The target is a type II toxin-antitoxin system HicB family antitoxin.

Target sequence: MILYFEKFHKNSDNQYEVSFPDLEPYAATYGDTLEEAIQSAHDSLTGYLLTEEDFHEEVPTPTDDPEKFKLKEPNFLVPVQVDLQLEREKEENKLVKKKL

Starting nanobody, numbered sequentially along the chain: QLQLVESGGGLVQPGGSLRLSCEASGFTLSRYNIYWYRQAPGKQRELVAFINPFGGIDYADSVKGRFTISRDNAKNTVYLQMNSLRPEDTAIYYCAKWGKDGGRFRLYWGKGTPVTVSS

Predicted complex (target, then binder):
């Protein structure tokens, strides 16, 4: 399990822009609703982490104290957790099916 | 069908310039995180440049100050302007983006465009 904080910003088109302050400029995404943006952010973070793992790259250490980000209103933070081992197992299960 | 097509590679002398293009079809490129990677013979692929949907940019240390990534949304294209080219920049250059296939995340690659920097 690895946890990063995501920062939400609602833009002038009422979309939710999402960035990860510890990973900037990487893994950024957006959604037209908050629910969509949350799901899209989990997907974007998962893909970033899987790719860095595949290329044997180090990822930034997550910030453990959200006050260090010094957000400006009305931006807000949401924690996001990813289980990389589970996401790998989903991929491996599909490969096993194809071998049958 | 989603595609990324790189172009603009070629043979150039040291100190020269090239502009690479990555044109997307089947999706709106400006909605995605876009990577430029390169792979020299016998080496692993390495990140060169990156741009996110909001214009956030990063570069590998080896190309900072020489390469510039940019995006033209009207043409659905990302560019890599490469200046002050060196022999060590010789590689196949790939454009890539995130995608989901069957619920699994992949970094999708274009076909690549070869760049040779040689006297």
């Amino acid at each position: 399990m690895i946890l990063y904080f995501e920062k939400f910003h609602k833009n002038s088109d009422n979309q939710y822009e999402v960035s990860f302050p510890d990973l900037e400029p990487y893994a950024a995404t957006y959604g037209d609703t908050l629910e969509e943006a949350i799901q899209s952010a989990h997907d974007s973070l998962t893909g970033y982490l899987l790719t860095e793992e595949d290329f044997h790259e180090e990822v930034p250490t997550p910030t453990d104290d959200p006050e260090k980000f010094k957000l400006k209103e009305p931006n807000f933070l949401v924690p996001v957790q990813v289980d990389l081992q589970l996401e790998r197992e989903k991929e491996e299960n599909k490969l096993v099916k194809k071998k049958l | 069908q989603l595609q990324l097509v790189e172009s603009g590679g070629g043979l150039v002398q040291p100190g020269g310039s090239l502009r690479l293009s990555c044109e997307a079809s089947g999706f709106t490129l400006s909605r995605y995180n876009i990577y430029w990677y390169r792979q020299a013979p016998g080496k692993q692929r390495e990140l060169v440049a990156f741009i996110n949907p909001f214009g956030g940019i990063d570069y590998a240390d080896s190309v900072k100050g020489r390469f510039t990534i940019s995006r033209d949304n009207a043409k659905n294209t990302v560019y890599l302007q490469m200046n002050s080219l060196r022999p060590e920049d010789t590689a196949i250059y790939y454009c890539a983006k995130w995608g989901k296939d069957g619920g699994r995340f992949r970094l999708y690659w274009g076909k690549g465009t070869p760049v040779t920097v040689s006297s």

None of these binders has been made or tested; all structures and binding effects are predictions.

## Trial 1: positions 50, 57 and 105

Swapping the binder's phenylalanine 50 to tryptophan, isoleucine 57 to tryptophan and phenylalanine 105 to glycine is expected to hurt badly. In the starting template, CDR2's Phe50 rests on target Pro25 and Tyr26, Ile57 grazes that proline, and CDR3's Phe105 covers a target helix from Asp43 to Leu50. The variant has no reliable pose. Crowding in CDR2 and lost helix packing are both plausible, but cannot be separated.

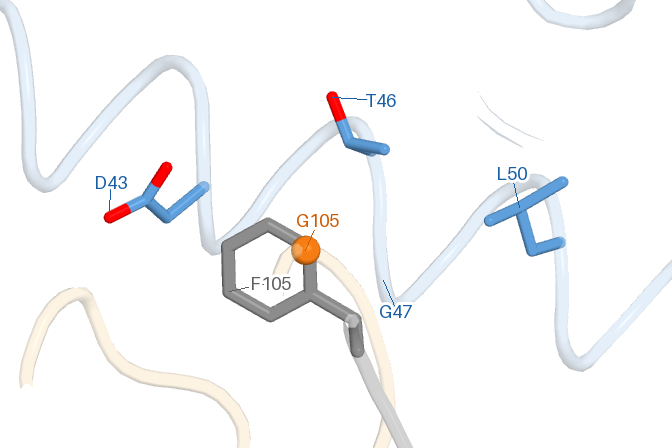
Phenylalanine 105 to glycine beside target Asp43, Thr46, Gly47 and Leu50, with the old side chain gray, the new residue orange and the target blue. Dashes in these pictures mark polar contacts in a single prediction; the text follows the consensus of the predictions, so the two can differ.

## Trial 2: position 58

Changing aspartate 58 to phenylalanine makes the nanobody far less likely to bind, by the model. This CDR2 aspartate lies against target Pro25 and Tyr26 and hydrogen-bonds to the tyrosine. A phenyl ring needs more room and cannot make that bond, which may be why no convincing complex emerges.

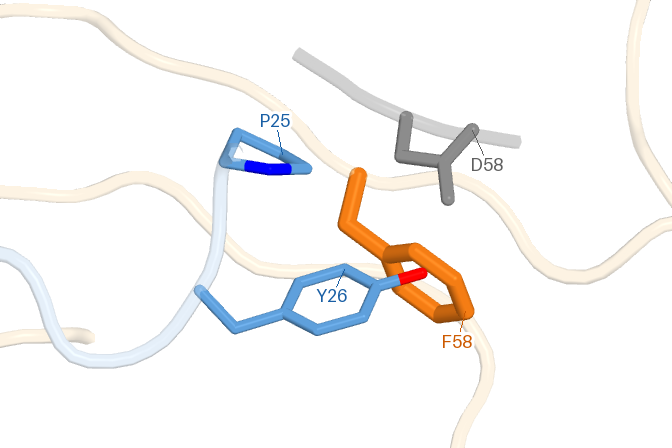
Aspartate 58 to phenylalanine beside target Pro25 and Tyr26.

## Trial 3: position 104

Arginine 104 to phenylalanine, in CDR3, is expected to help, and this variant becomes the template. The ring keeps the arginine's contacts with target Glu91 and Lys94 and adds Lys90, although binder Gly102 loses its backbone hydrogen bond to Lys94. Removing a positive charge near these lysines probably suits the patch.

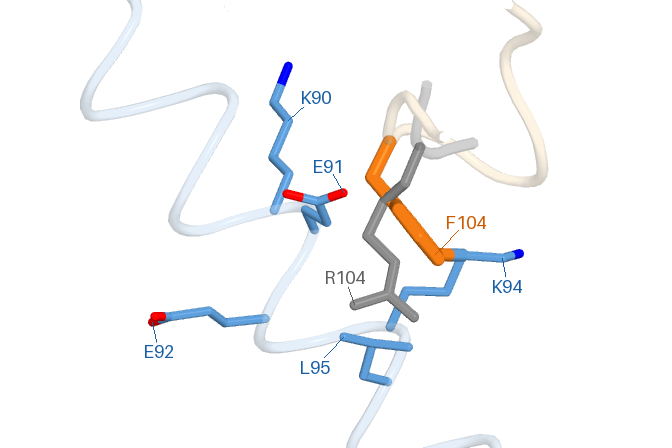
Arginine 104 to phenylalanine near target Lys90, Glu91 and Lys94.

## Trial 4: position 105

With phenylalanine 105 to arginine, predicted binding is about unchanged, so the template stays. Packing against target Asp43, Thr46 and Leu50 gives way to salt bridges with Glu87 and Glu91, while binder Lys100 loses its bridge to Asp43. The gains and losses appear to cancel.

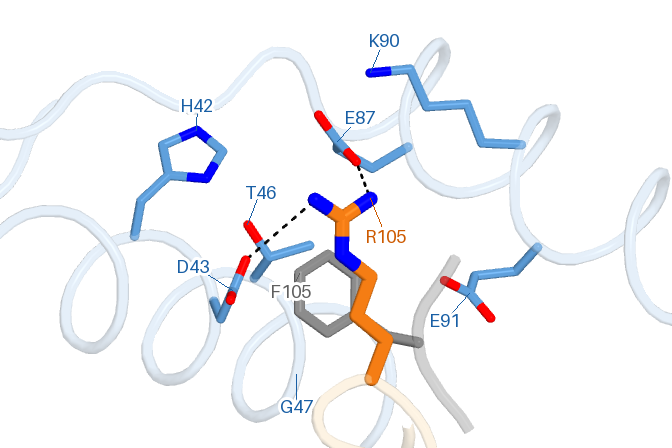
Phenylalanine 105 to arginine among target Asp43, Thr46, Glu87 and Glu91.

## Trial 5: position 50

The model finds binding far less likely after swapping phenylalanine 50 to aspartate. The template's ring sits against target Pro25 and Tyr26, whereas the variant cannot be placed with confidence. A short, charged side chain is probably a poor partner for those rings, since burying it means stripping away water.

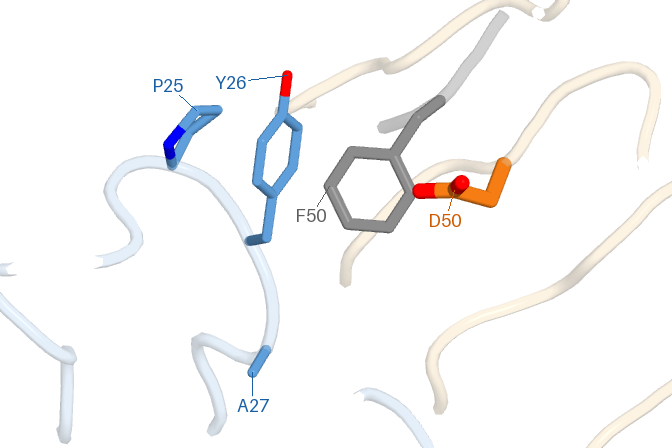
Phenylalanine 50 to aspartate beside target Pro25, Tyr26 and Ala27.

## Trial 6: position 105

Phenylalanine 105 to tyrosine is expected to make little difference and is not kept. The ring still meets target Asp43, Thr46 and Leu50, now touches Gly47, and hydrogen-bonds to Asp43, while its backbone bonds to Glu91. The new hydrogen bonds may only repay those given up with water.

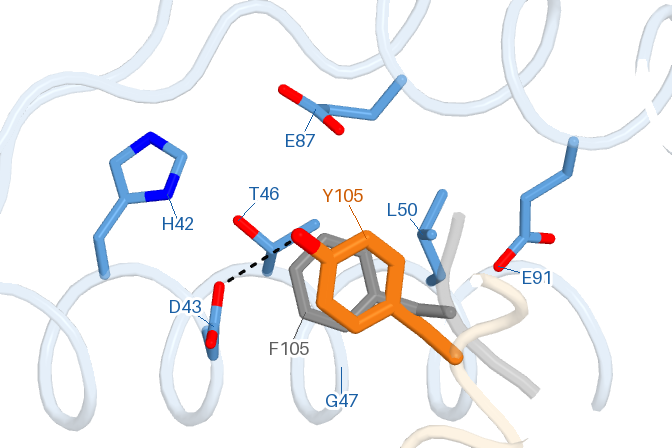
Phenylalanine 105 to tyrosine near target Asp43, Thr46, Leu50 and Glu91.

## Trial 7: position 53

Swapping proline 53 to isoleucine in CDR2 gives a design more likely to bind, by the model, and it becomes the template. Isoleucine keeps the contacts with target Ala28 and Tyr30 and adds Thr29, so its branched side chain may fit this strand better. Nearby, binder Phe54 lets go of Thr29 and Tyr30, and binder Trp98 picks up target Ser44.

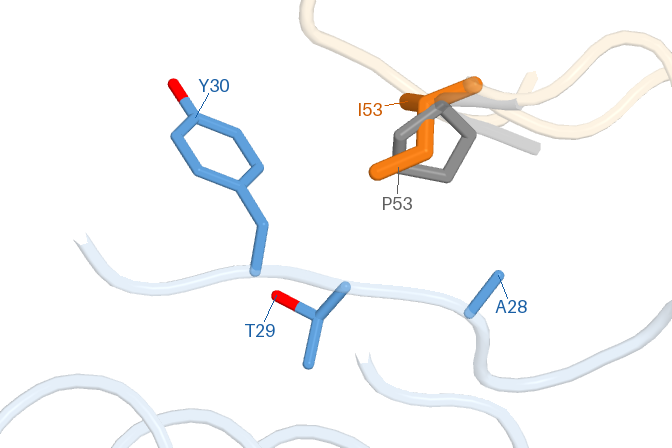
Proline 53 to isoleucine against target Ala28, Thr29 and Tyr30.

## Trial 8: positions 56, 98 and 105

Together, glycine 56 to lysine, tryptophan 98 to glutamine and phenylalanine 105 to tyrosine leave predicted binding about level, and none is kept. Lys56 only brushes target Glu24 and Pro25. Gln98 trades tryptophan's packing against target Ala27, Ser44 and Gly47 for a hydrogen bond to the Ser44 backbone. The ring at 105 moves from target Asp43 and Ser44 to Thr46, Gly47 and Leu50, in what looks like an even exchange overall.

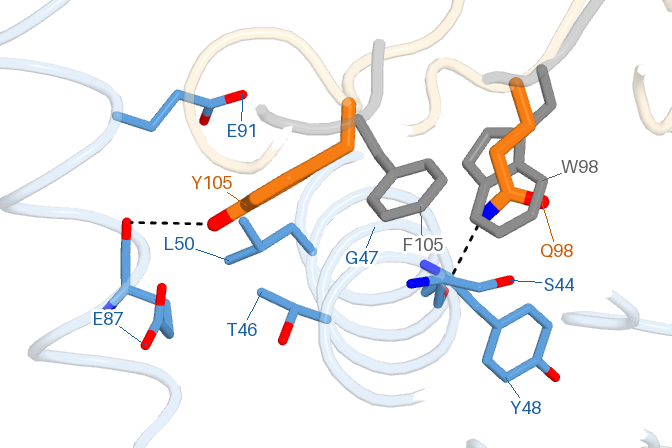
Phenylalanine 105 to tyrosine and tryptophan 98 to glutamine near target Ser44, Thr46, Gly47 and Leu50.

## Trial 9: positions 98, 104 and 105

Combining tryptophan 98 to serine, phenylalanine 104 to histidine and phenylalanine 105 to arginine is expected to help, and all three enter the template. Ser98 and His104 make no lasting target contact. Arg105 lies along target Asp43, Thr46 and Gly47, forms salt bridges with Glu87 and Glu91, and hydrogen-bonds to the Glu87 backbone. Binder Arg45 gains contact with target Phe55, while binder Leu107 leaves target Thr51.

Arg105 alone is neutral in trial 4. Smaller neighbours may let it settle better here, but no single swap can take the credit.

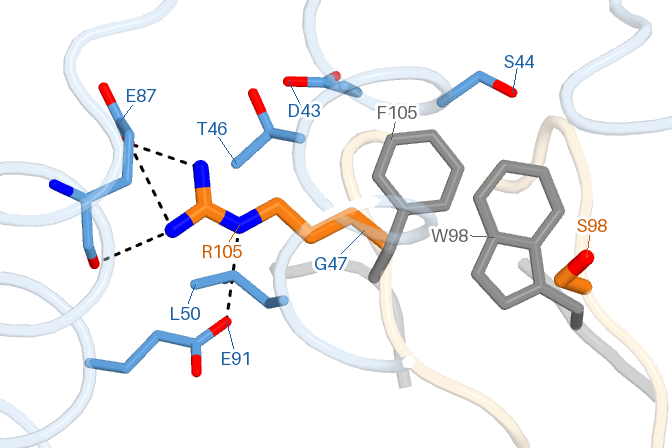
Phenylalanine 105 to arginine and tryptophan 98 to serine near target Asp43, Ser44, Glu87 and Glu91.

## Trial 10: position 58

On this template, aspartate 58 to phenylalanine is expected to hurt severely. As in trial 2, the group that hydrogen-bonds to target Tyr26 is gone and no dependable pose remains. The remodelled CDR3 apparently cannot compensate.

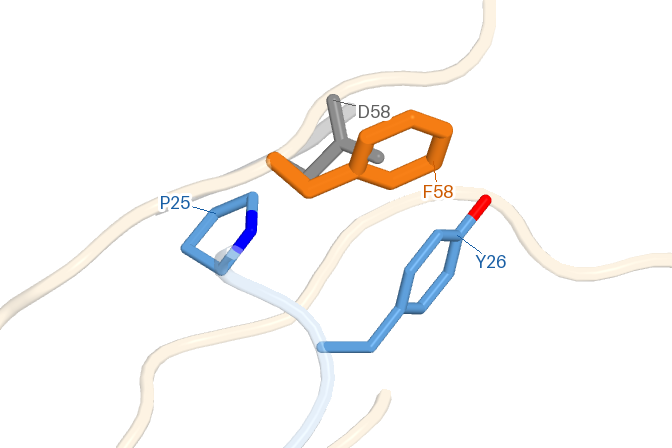
Aspartate 58 to phenylalanine next to target Pro25 and Tyr26.

## Trial 11: position 106

Arginine 106 to lysine leaves the design far less likely to bind, by the model. This CDR3 arginine touches target Leu50 and bridges Asp54 and Glu91, despite the nearby positive charge of target Arg88. Lysine holds none of these contacts, suggesting that arginine's reach and broad, forked tip matter beyond charge. The pose shifts: CDR3 gains contacts with target Ser44 and Tyr48, while framework Tyr37 and Gln44 lose target Phe55.

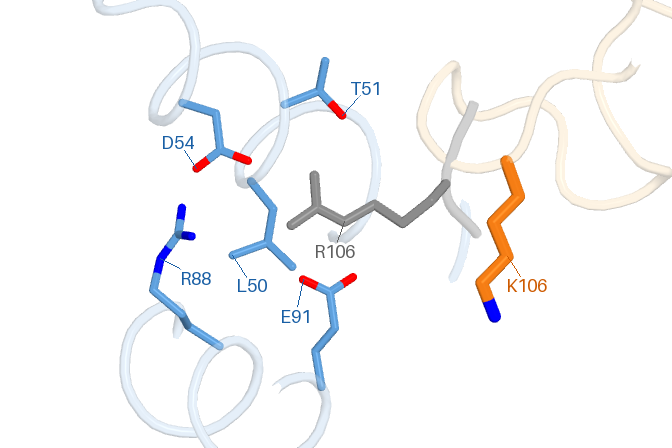
Arginine 106 to lysine among target Leu50, Asp54, Arg88 and Glu91.

## Trial 12: position 58

Swapping aspartate 58 to leucine is expected to hurt a great deal. Leucine is similar in size and still touches target Pro25 and Tyr26, but cannot hydrogen-bond to the tyrosine, which points to that bond as the important feature. Farther off, binder Gln44 loses target Phe55, and binder Arg105 its bond to the target's Glu87 backbone.

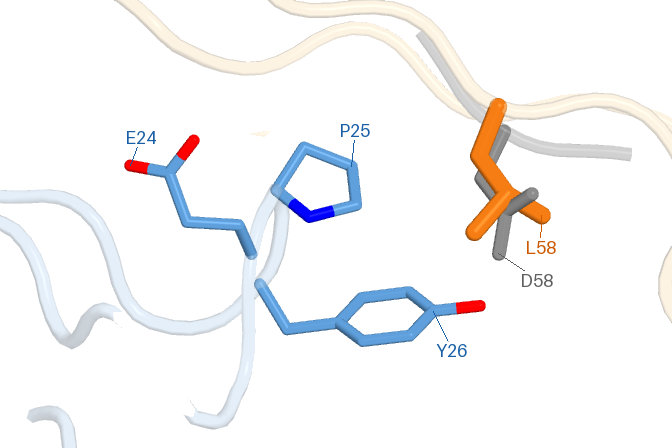
Aspartate 58 to leucine beside target Glu24, Pro25 and Tyr26.

## Trial 13: positions 50, 53 and 106

With phenylalanine 50 to leucine, isoleucine 53 to leucine and arginine 106 to tryptophan, the model makes binding less likely. Both leucines preserve the old contacts, and Leu53 adds target Tyr30. Trp106 touches target Glu91 but forms no salt bridges, and the framework loses contacts with target Phe55 as the pose shifts. Trial 11 makes position 106 the likeliest cause, though it is not isolated here.

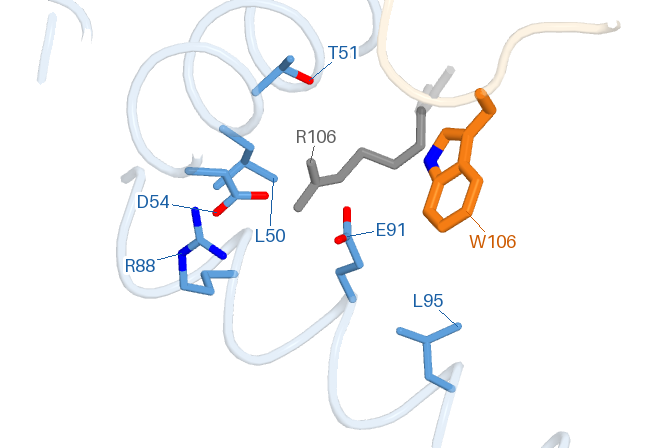
Arginine 106 to tryptophan near target Leu50, Asp54, Arg88 and Glu91.

## Trial 14: positions 50, 105 and 107

Phenylalanine 50 to threonine, arginine 105 to leucine and leucine 107 to phenylalanine are jointly expected to hurt. Thr50 reaches target Tyr26 but no longer Pro25, and Leu105 keeps target Asp43 and Thr46 but gives up the glutamate salt bridges. Phe107 gains packing against target Tyr48 and Thr51, apparently too little to cover the losses.

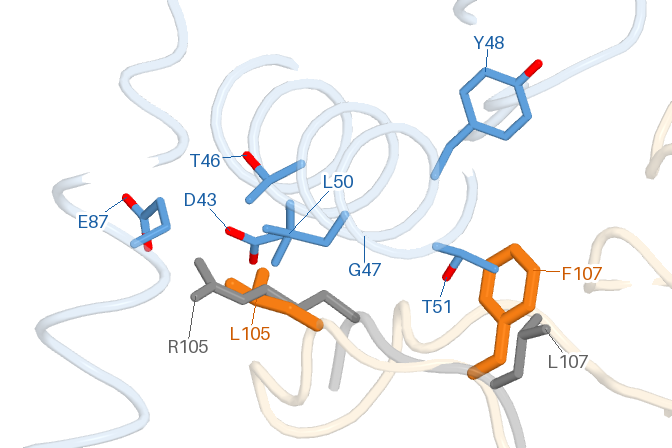
Arginine 105 to leucine and leucine 107 to phenylalanine near target Asp43, Tyr48, Thr51 and Glu87.

## Trial 15: positions 52, 58 and 103

Changing asparagine 52 to aspartate, aspartate 58 to serine and glycine 103 to serine makes binding much less likely, by the model. In the template, Asn52 hydrogen-bonds to the backbone of target Pro25, Asp58 bonds to target Tyr26, and Gly103 skims target Asp43. Disturbing the CDR2 hydrogen bonds is a reasonable explanation, but the variant gives no trustworthy pose to check.

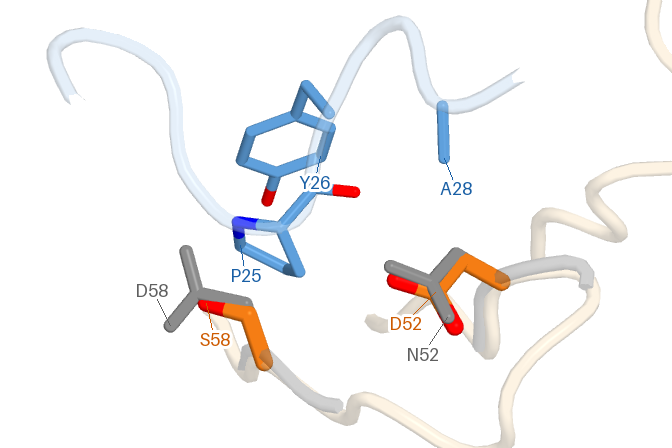
Asparagine 52 to aspartate and aspartate 58 to serine, laid onto the template's pose beside target Pro25, Tyr26 and Ala28.

## Trial 16: positions 53, 58 and 106

Isoleucine 53 to valine, aspartate 58 to serine and arginine 106 to tyrosine are together expected to hurt heavily. Val53 loses target Thr29, and Ser58 loses target Tyr26. Tyr106 hydrogen-bonds to target Glu91, but the salt bridges disappear. The pose shifts and framework contacts with target Phe55 fall away, probably because several anchors weaken at once.

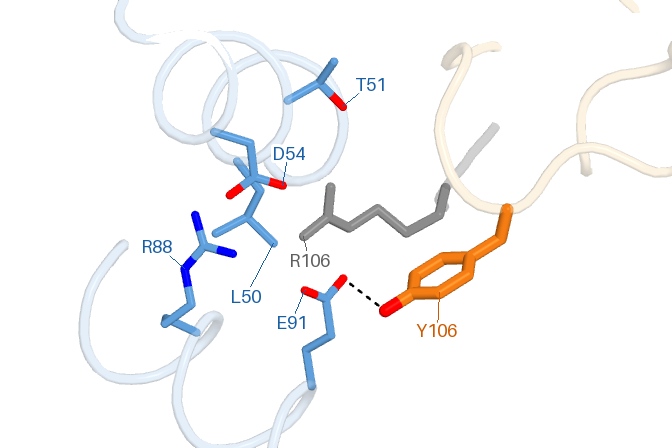
Arginine 106 to tyrosine among target Leu50, Asp54, Arg88 and Glu91.

## Trial 17: positions 35, 57 and 103

After tyrosine 35 to leucine, isoleucine 57 to leucine and glycine 103 to arginine, the nanobody is far less likely to bind, by the model. CDR1's Leu35 loses the tyrosine's contact with target Tyr26, while Leu57 remains peripheral. Arg103 gains a salt bridge to target Asp43, yet the pose moves and binder Tyr37 and Gln44 part from target Phe55. Either the missing ring or the added bulk in CDR3 could be responsible.

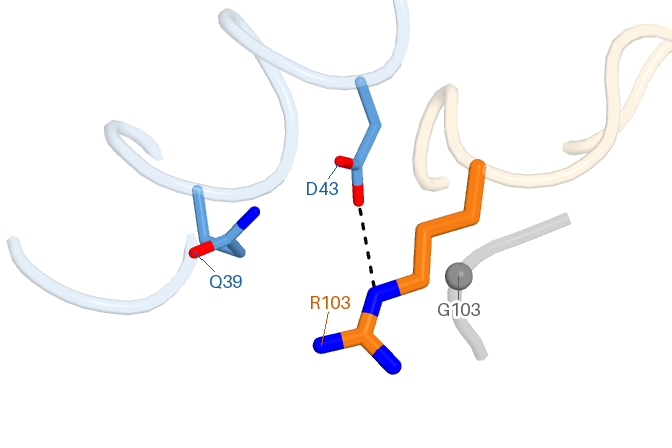
Glycine 103 to arginine beside target Gln39 and Asp43.

## Trial 18: position 105

Arginine 105 to tyrosine is expected to hurt. Tyrosine keeps the packing along target Asp43, Thr46 and Gly47, adds Leu50 and hydrogen-bonds to Glu87, but cannot form salt bridges with Glu87 and Glu91. Arginine and tyrosine fare alike in trials 4 and 6, so the charge seems to pay off only in the later template's setting.

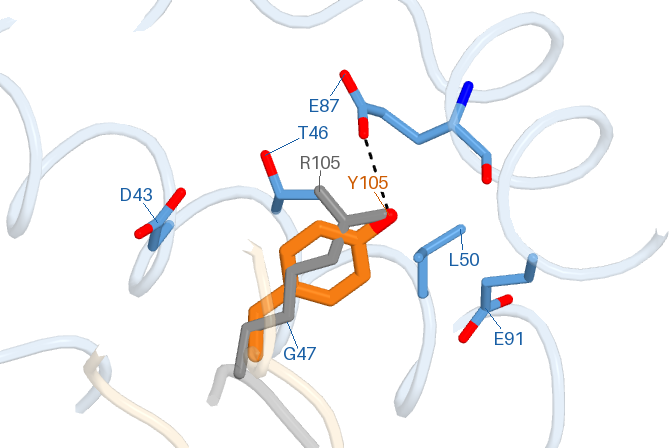
Arginine 105 to tyrosine near target Asp43, Leu50, Glu87 and Glu91.

## The best design and what the target wants

The best of the series is the template from trial 9, which is far more likely to bind than the start, by the model. It carries Ile53, Ser98, His104 and Arg105.

Final sequence: QLQLVESGGGLVQPGGSLRLSCEASGFTLSRYNIYWYRQAPGKQRELVAFINIFGGIDYADSVKGRFTISRDNAKNTVYLQMNSLRPEDTAIYYCAKSGKDGGHRRLYWGKGTPVTVSS

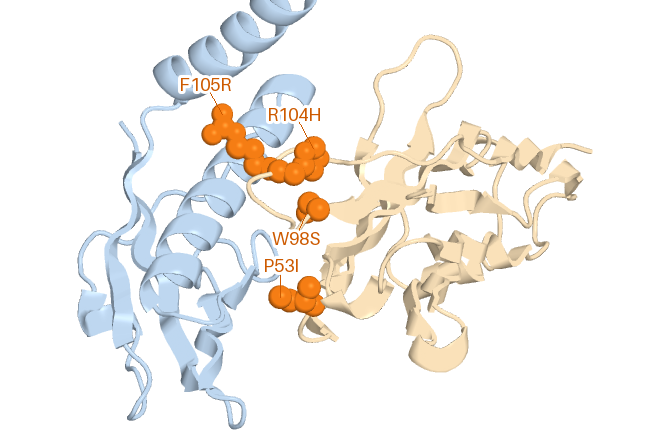
The whole final complex, with the target pale blue, the binder pale orange and side chains that differ from the start as orange spheres.

Around the target's Pro25 and Tyr26, the predictions favor a binder with an aromatic Phe50 and a hydrogen-bonding Asp58. Binder Tyr35 and Asn52 also look worth keeping, though they are changed only in combinations. At binder position 53, isoleucine is favored over proline against target Ala28 and Thr29.

On the target's helices, the predictions favor binder arginines at 105 and 106 to reach the acidic Asp54, Glu87 and Glu91, with Arg105 preferred in the company of Ser98 and His104. Framework Tyr37, Gln44, Arg45 and Trp109 gather around target Phe55, and many poorer variants lose part of that contact.

The swaps to avoid are a hydrophobic residue at 58, aspartate at 50, and replacement of Arg106, even by lysine. In these predictions, new contacts elsewhere do not make up for losing those anchors.